The target is a DUF1697 domain-containing protein from Flavobacteriaceae.

Target sequence: MPHKKYVGSYKFLQMEKYVAFLRGINVGGHHKVPMKDLKVVFEDTGFKSVVTILNSGNILFEADQMPNESKISERLSAAFGFSIPVWVRTLKALETYSKSKPFEQVTNSNDTRLYVSFLRKKQNESLSLPWKSEDGSFIILQQIENCLFSVLDLSKSKTTKAMEIIEKFYQKDVTTRNWKTIQRIMKKASQKK

Starting minibinder sequence: MRPSHAELRRRVEAQQREVDRLVQEVQIAAEDEDISQDESEELLDALFAAYDRLEALKERLSQ

The predicted pose of the binder on its target:
Amino acid sequence: MPHKKYVGSYKFLQMEKYVAFLRGINVGGHHKVPMKDLKVVFEDTGFKSVVTILNSGNILFEADQMPNESKISERLSAAFGFSIPVWVRTLKALETYSKSKPFEQVTNSNDTRLYVSFLRKKQNESLSLPWKSEDGSFIILQQIENCLFSVLDLSKSKTTKAMEIIEKFYQKDVTTRNWKTIQRIMKKASQKK
Amino acid sequence: MRPSHAELRRRVEAQQREVDRLVQEVQIAAEDEDISQDESEELLDALFAAYDRLEALKERLSQ
């Protein structure tokens, strides 16, 4: 959602910060995507101030309008030779979610894993939330916009339970990150670039 | 009893979905500072086994 402001008789485009989340790169020695090449593809697309966070497909960048997820995915897939699904959120939305304290009622321990799952805009179905697994080990706490917030208790289950359940509901139309990864992205963005 | 070409294609698609899910699991685990070495190795072993099954199904489909 770009804004145009006038200064005298001239237009100045305003840049907004976004985060792209890629699914399925640099995993188990497969689908190799060098971060330098990834940055170049984003820059060649016209995005500014491109920064990769980790090597798992988290990209902070600036644009003058909301990017089209499918067009980014098509460009990346062509550049690297395999399908690279993409989700995009504004940095502002992620910061707003963080300020709402979506995990406030969760008791943290070394066995606690906190997730955020990014859905497509076109999701028409809503899951009845909170959703709780029979053994109580996995809870989908809430949905804020097109993002699910969930918690896994590893004292009662294996790590695989979270994605088994999430992807049973949403199949390929979702990607998930540790909440700590989102916090790392926001911290990186707050450091002056 | 040999499965049909259509049934092999369905099996390839199902195995591909399992690989895709395990890729997500490994991606999430790689960013988890608190993951144990045993958990990480178990996920990678599962992913490699899933890739092996997918390749075997694809080879059968190509025959």

All structures and binding outcomes described here are computed predictions, not measurements.

True or false: the I28R+D32K+L47Y variant is predicted to bind the target less tightly than the starting design.

Prediction: True, far less tightly, so the starting sequence remains the working design. Binder Ile28 originally rests against target Tyr115, Met163 and Thr176, Asp32 forms a salt bridge with target Arg113, and Leu47 only grazes the target. The variant cannot be placed reliably. Positive charges in a largely nonpolar patch and beside an arginine are plausible causes, though their effects are not separated here.

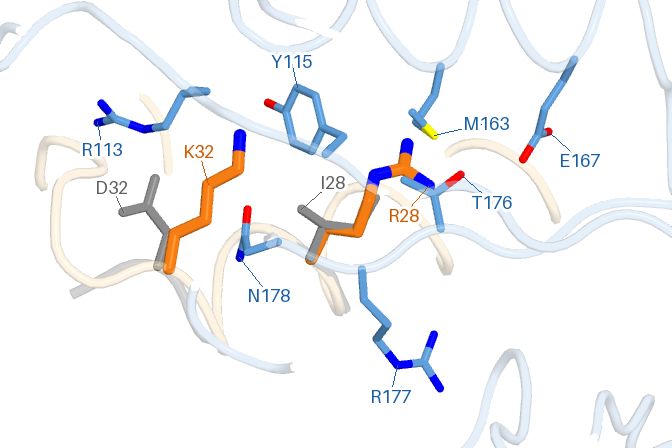
I28R and D32K on the earlier pose near target Arg113, Tyr115 and Met163, with old side chains gray, new ones orange and target residues blue. Each close-up shows one of several predicted models, with close polar atoms joined by dashes; the text goes by what most predictions agree on, which may be fewer bonds.

Does R21Y+L47F strengthen or weaken the modelled complex?

Prediction: Weakens it. Arg21, in the binder's first helix, lies along target Met163, Glu164 and Glu167, pairing its charge with Glu164. The variant adopts a different pose, in which neither Tyr21 nor the second helix's Phe47 keeps a steady contact. Losing a positive charge beside this acidic stretch may contribute.

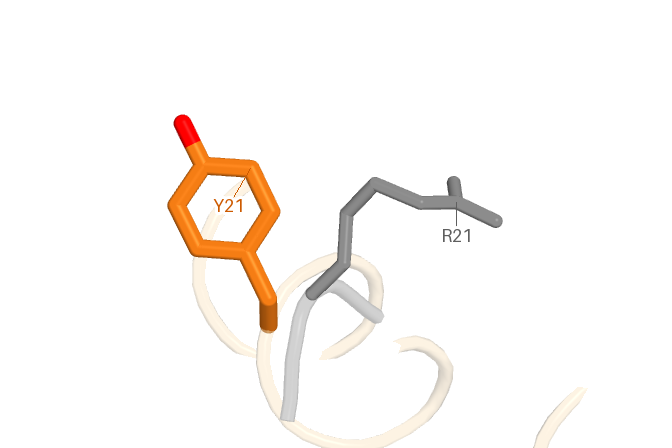
R21Y, with the old binder laid onto the new pose and no target residue close enough to draw.

Would Q27H be expected to tighten or loosen the grip on the target?

Prediction: Loosen it. Binder Gln27, in the first helix, hydrogen-bonds to the backbone of target Leu22, Gly24 and Ser56. Histidine instead bonds to the backbone of target Ile25 and leans on Val27 and Ser56, while binder Asp20 and Gln24 lose contacts. A rigid ring probably cannot reproduce the bonding geometry of glutamine's flexible amide.

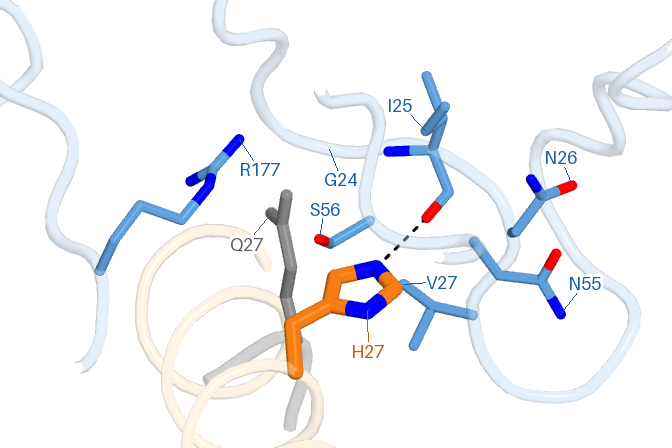
Q27H beside target Gly24, Ile25, Val27 and Ser56.

True or false: E39L lowers predicted affinity relative to the working design.

Prediction: False; it raises it, and E39L is carried forward. Glu39, in the binder's second helix, only brushes target Leu154 and Thr159, whereas leucine settles against Leu154 and Thr160. This nonpolar packing appears to outweigh the loss of hydrogen bonds from binder Gln27 to target Leu22 and Gly24, and from binder Glu31 to target Asn58.

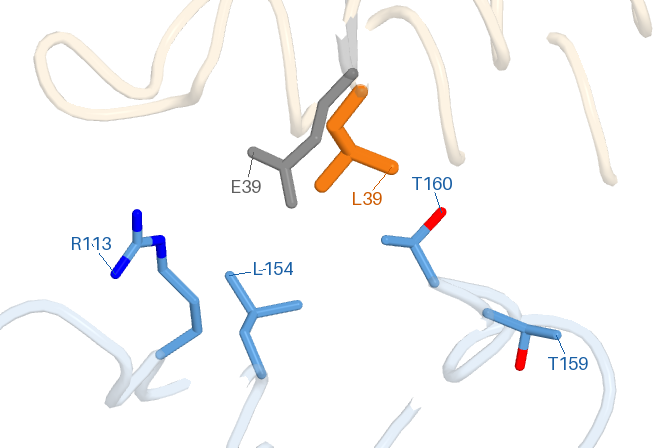
E39L beside target Leu154, Thr159 and Thr160.

Does E31V make the computed complex stronger or weaker?

Prediction: Much weaker. At the end of the binder's first helix, Glu31 touches target Leu54 and hydrogen-bonds to Ser56 and Thr181. With valine, no dependable binding pose emerges. Its side chain cannot accept hydrogen bonds and is less suited to a helix, either of which could matter.

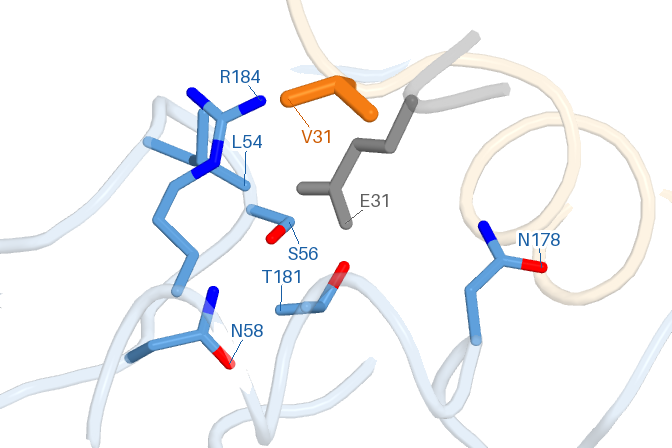
E31V on the earlier pose, near target Leu54, Ser56 and Thr181.

Would V23K+Q27N+L39E tighten or loosen the predicted grip?

Prediction: Loosen it greatly, leaving the binder's placement uncertain. In the working design, Val23 sits against target Gly24 and Val27, Gln27 against target Val27 and Ser56, and Leu39 against target Leu154 and Thr160. The variant puts charges at nonpolar contacts and shortens the amide side chain, so the damage may be shared.

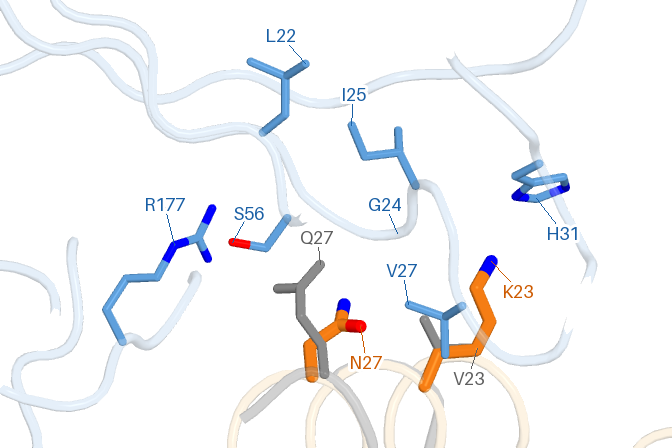
Q27N and V23K on the earlier pose, near target Gly24, Val27 and Ser56.

True or false: the Q24S+E31D variant is expected to bind less tightly than the working design.

Prediction: False; it binds more tightly, and both replacements are kept. Binder Gln24 hydrogen-bonds to target Thr175 and the Thr176 backbone; serine instead bonds to target Arg23 and Glu167 and touches Met163. Binder Asp31 retains the contacts with target Leu54 and Ser56 but not Thr181, and binder Asp20 gains a salt bridge to target Lys172. A shorter side chain may seat the helix better, though this variant alone cannot say which replacement helps.

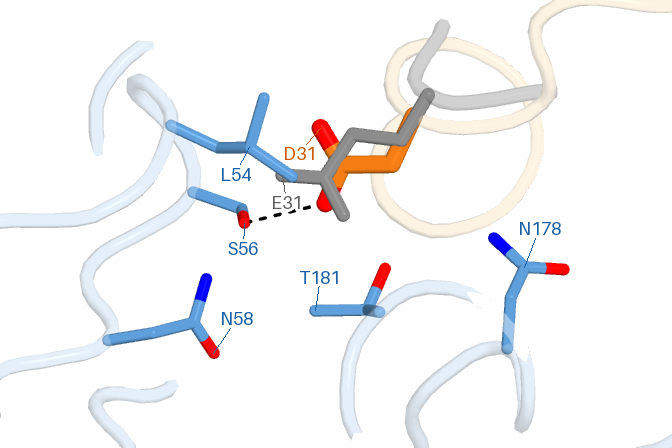
E31D beside target Leu54, Ser56 and Thr181.

Does L22R strengthen or weaken the predicted complex?

Prediction: Weakens it severely. Leu22, in the binder's first helix, has no lasting contact with the target, yet the arginine variant finds no convincing pose. The contacts do not explain this result.

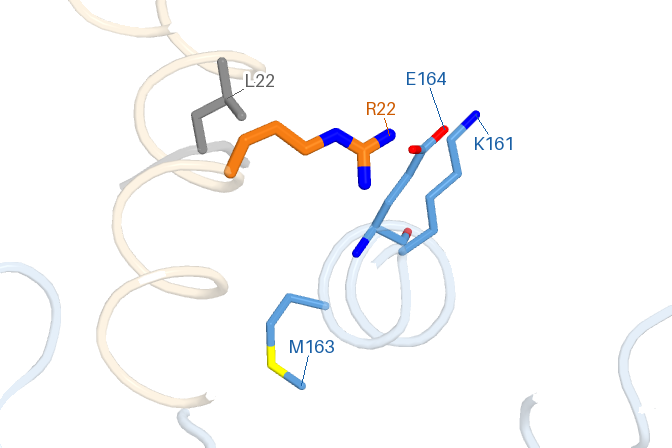
L22R on the earlier pose, near target Lys161, Met163 and Glu164.

Would D20E+I28W+D31E give a tighter or looser hold in the model?

Prediction: A far looser one, with a shifted pose. Binder position 20 loses its salt bridge to target Lys172. Where Ile28 fits against target Tyr115 and Thr176 through Asn178, tryptophan meets Thr159, Met163 and Thr176. Binder position 31 leaves target Leu54 and Ser56 for Arg177, Asn178 and Thr181. The bulky ring may displace the helix, although it is not tested alone.

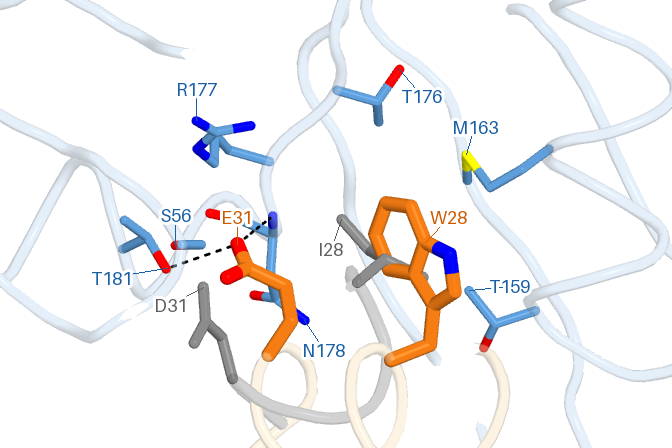
I28W and D31E among target Met163, Thr176, Asn178 and Thr181.

True or false: L43K makes predicted binding weaker than in the working design.

Prediction: False; binding is roughly equal, and Leu43 stays. Either side chain at this position in the binder's second helix only skims target Thr160, which probably explains the tolerance. Contacts elsewhere rearrange without a clear net effect.

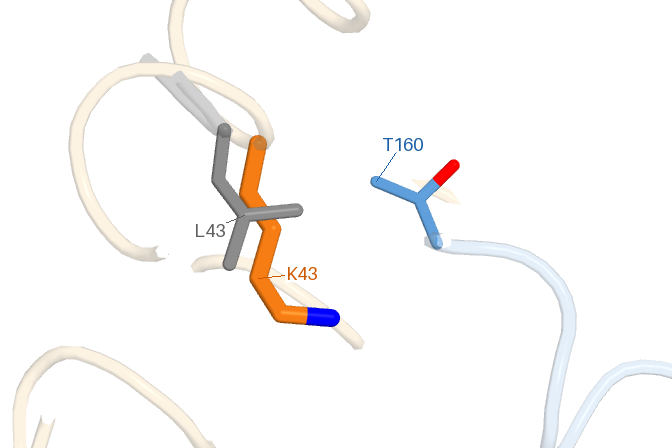
L43K beside target Thr160.

Is Q27S+Y51R+K58R expected to strengthen or weaken the complex?

Prediction: Weaken it sharply, with no trustworthy pose. In the working design, Gln27 again bonds to the backbone of target Leu22, Gly24 and Ser56. On the binder's second helix, Tyr51 rests on target His30, while Lys58 has no steady partner. Serine is probably too short to span glutamine's site, and losing the aromatic ring may add to the cost.

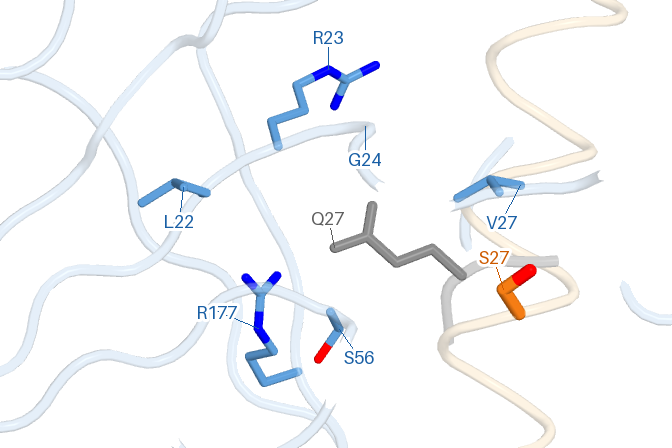
Q27S on the earlier pose, near target Leu22, Gly24 and Ser56.

Would S24Q tighten or loosen the modelled grip?

Prediction: Neither, likely, so Ser24 stays. Restoring the binder's glutamine trades hydrogen bonds with target Arg23 and Glu167 for bonds with Thr175 and the Thr176 backbone. The arrangements seem comparable, suggesting that E31D supplies most of the earlier gain from Q24S+E31D.

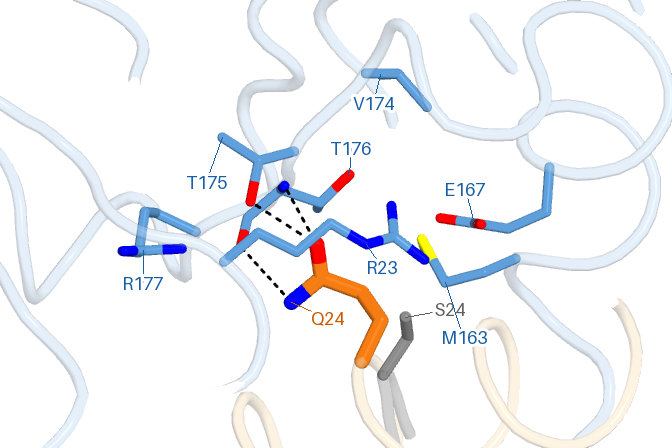
S24Q among target Arg23, Glu167, Thr175 and Thr176.

True or false: the L22R+E25I+E59D variant has lower predicted affinity than the working design.

Prediction: False; affinity is higher, and this becomes the working design. Binder Arg22 forms a salt bridge with target Glu164. Ile25 gives up glutamate's hydrogen bonds to the target backbone from Ala162 to Glu164 but keeps a nonpolar contact with Met163. Binder position 59 stays out of steady contact. Since L22R alone is very damaging, context evidently matters: perhaps removing binder Glu25 frees the nearby arginine to pair with the target. No single replacement can take the credit.

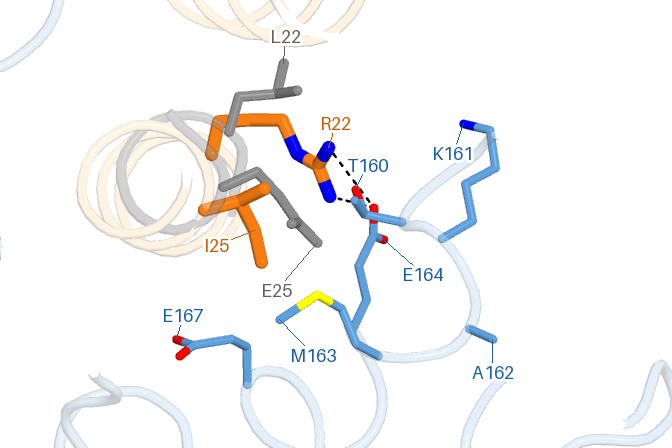
E25I and L22R beside target Lys161, Met163 and Glu164.

Does D32Q strengthen or weaken the computed complex?

Prediction: Weakens it. In the binder's connecting loop, glutamine still touches target Arg113 but lacks the charge for aspartate's salt bridge. Binder Asp34 switches its own salt bridge from target Lys180 to Arg113, apparently without making up the loss.

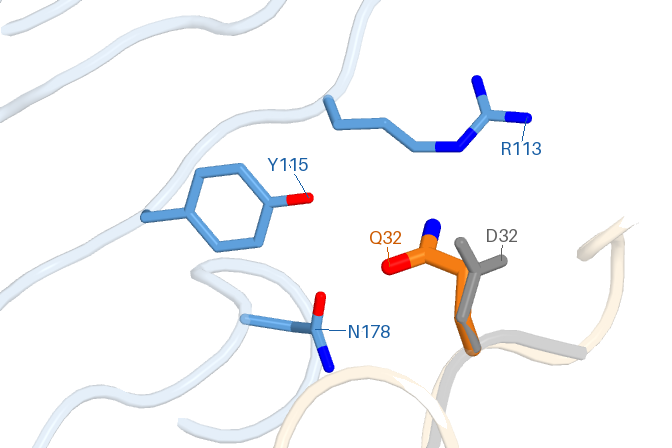
D32Q beside target Arg113, Tyr115 and Asn178.

Would D31N+E42P be expected to tighten or loosen the binder's hold?

Prediction: Loosen it drastically, and no reliable pose is found. Binder Asp31 contacts target Leu54 and Ser56, while Glu42 scarcely reaches target Lys158 and Thr159. Asparagine removes a charge, and proline may distort the binder's second helix; either could be responsible.

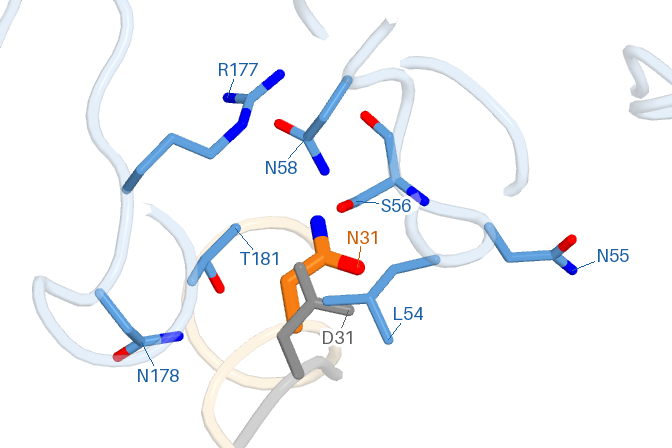
D31N on the earlier pose, near target Leu54, Ser56 and Asn58.

True or false: the D32R variant is modelled as binding less tightly than the working design.

Prediction: True, by a wide margin, and its position on the target is unresolved. Binder Asp32 pairs with target Arg113, so arginine would bring like charges together. Alongside the milder loss with neutral glutamine, this points to a preference for negative charge here.

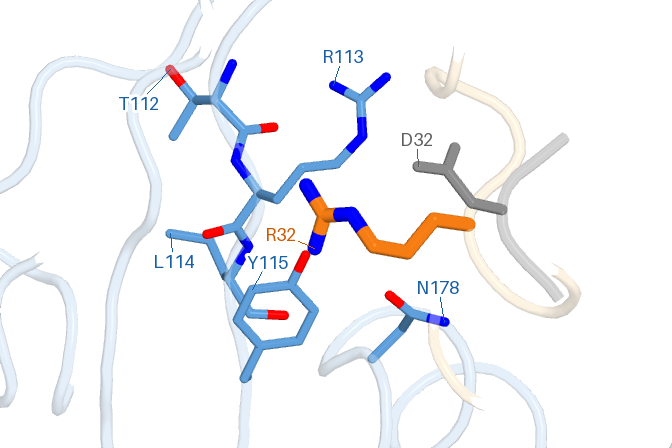
D32R on the earlier pose, near target Arg113 and Tyr115.

Does Q27N+Y51M make the predicted complex stronger or weaker?

Prediction: Weaker. Binder Asn27 bonds to the backbone of target Ile25 in place of Leu22, Gly24 and Ser56, and binder Met51 loses tyrosine's contact with target His30. The amide's shorter reach and the missing ring may both contribute.

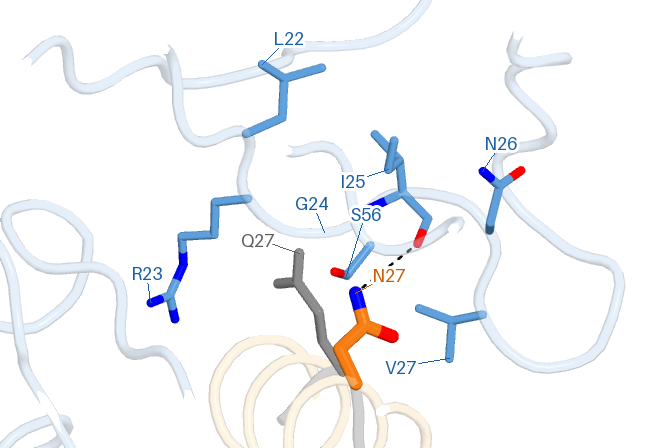
Q27N among target Leu22, Gly24, Ile25 and Ser56.

Would D20W tighten or loosen the computed grip?

Prediction: Loosen it greatly. Tryptophan keeps the backbone hydrogen bond from binder position 20 to target Arg23 and adds packing against Arg23 and Gly24. However, the pose shifts, separating binder Arg22 from target Glu164 and binder Val23 from target Gly24 and Val27. Accommodating the large ring seems to cost more than its new contacts provide.

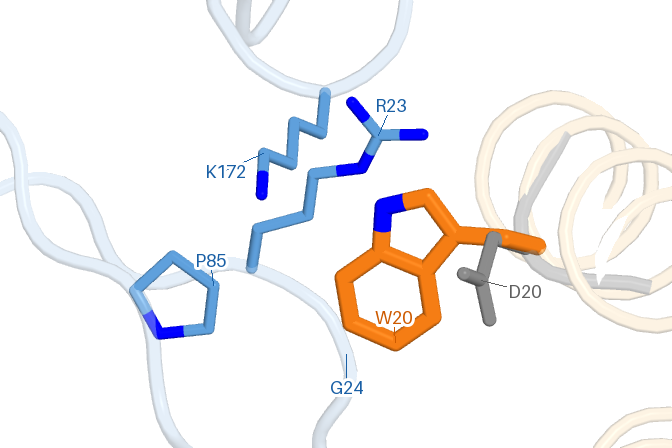
D20W near target Arg23, Gly24, Pro85 and Lys172.

The best design overall carries L22R+Q24S+E25I+E31D+E39L+E59D. It is predicted to bind far better than the starting design, with a confidently modelled interface.

Final sequence: MRPSHAELRRRVEAQQREVDRRVSIVQIAADDEDISQDLSEELLDALFAAYDRLEALKDRLSQ

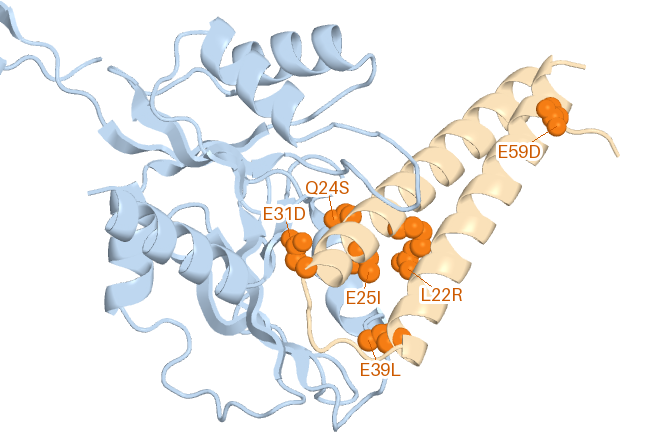
The final complex, with the target pale blue, the binder pale orange and side chains that differ from the start as orange spheres.

What does this target want from a binder?

The predictions favor a first helix with closely fitted side chains: glutamine at 27 to reach the backbone of target Leu22, Gly24 and Ser56, and an acid at 31, apparently best as aspartate, beside target Ser56. They also favor an acidic binder loop, with Asp32 facing target Arg113; binder Glu33 and Asp34, never varied, pair with target Arg184 and Lys180. On the second helix, leucine at 39 is preferred to glutamate against target Leu154 and Thr160.

Evidence from combined replacements is less direct. It supports nonpolar binder residues at 23, 25 and 28, arginines at 21 and 22 near target Glu167 and Glu164, and tyrosine at 51 against target His30. Binder Arg22 is favored only in company with E25I+E59D. Position 24 accepts serine or glutamine, and 43 accepts leucine or lysine.

The predictions argue against tryptophan at binder position 20, histidine at 27, valine at 31 and loss of the negative charge at 32, and more tentatively against shorter side chains at 27, bulky or charged ones at 28, and proline within the second helix.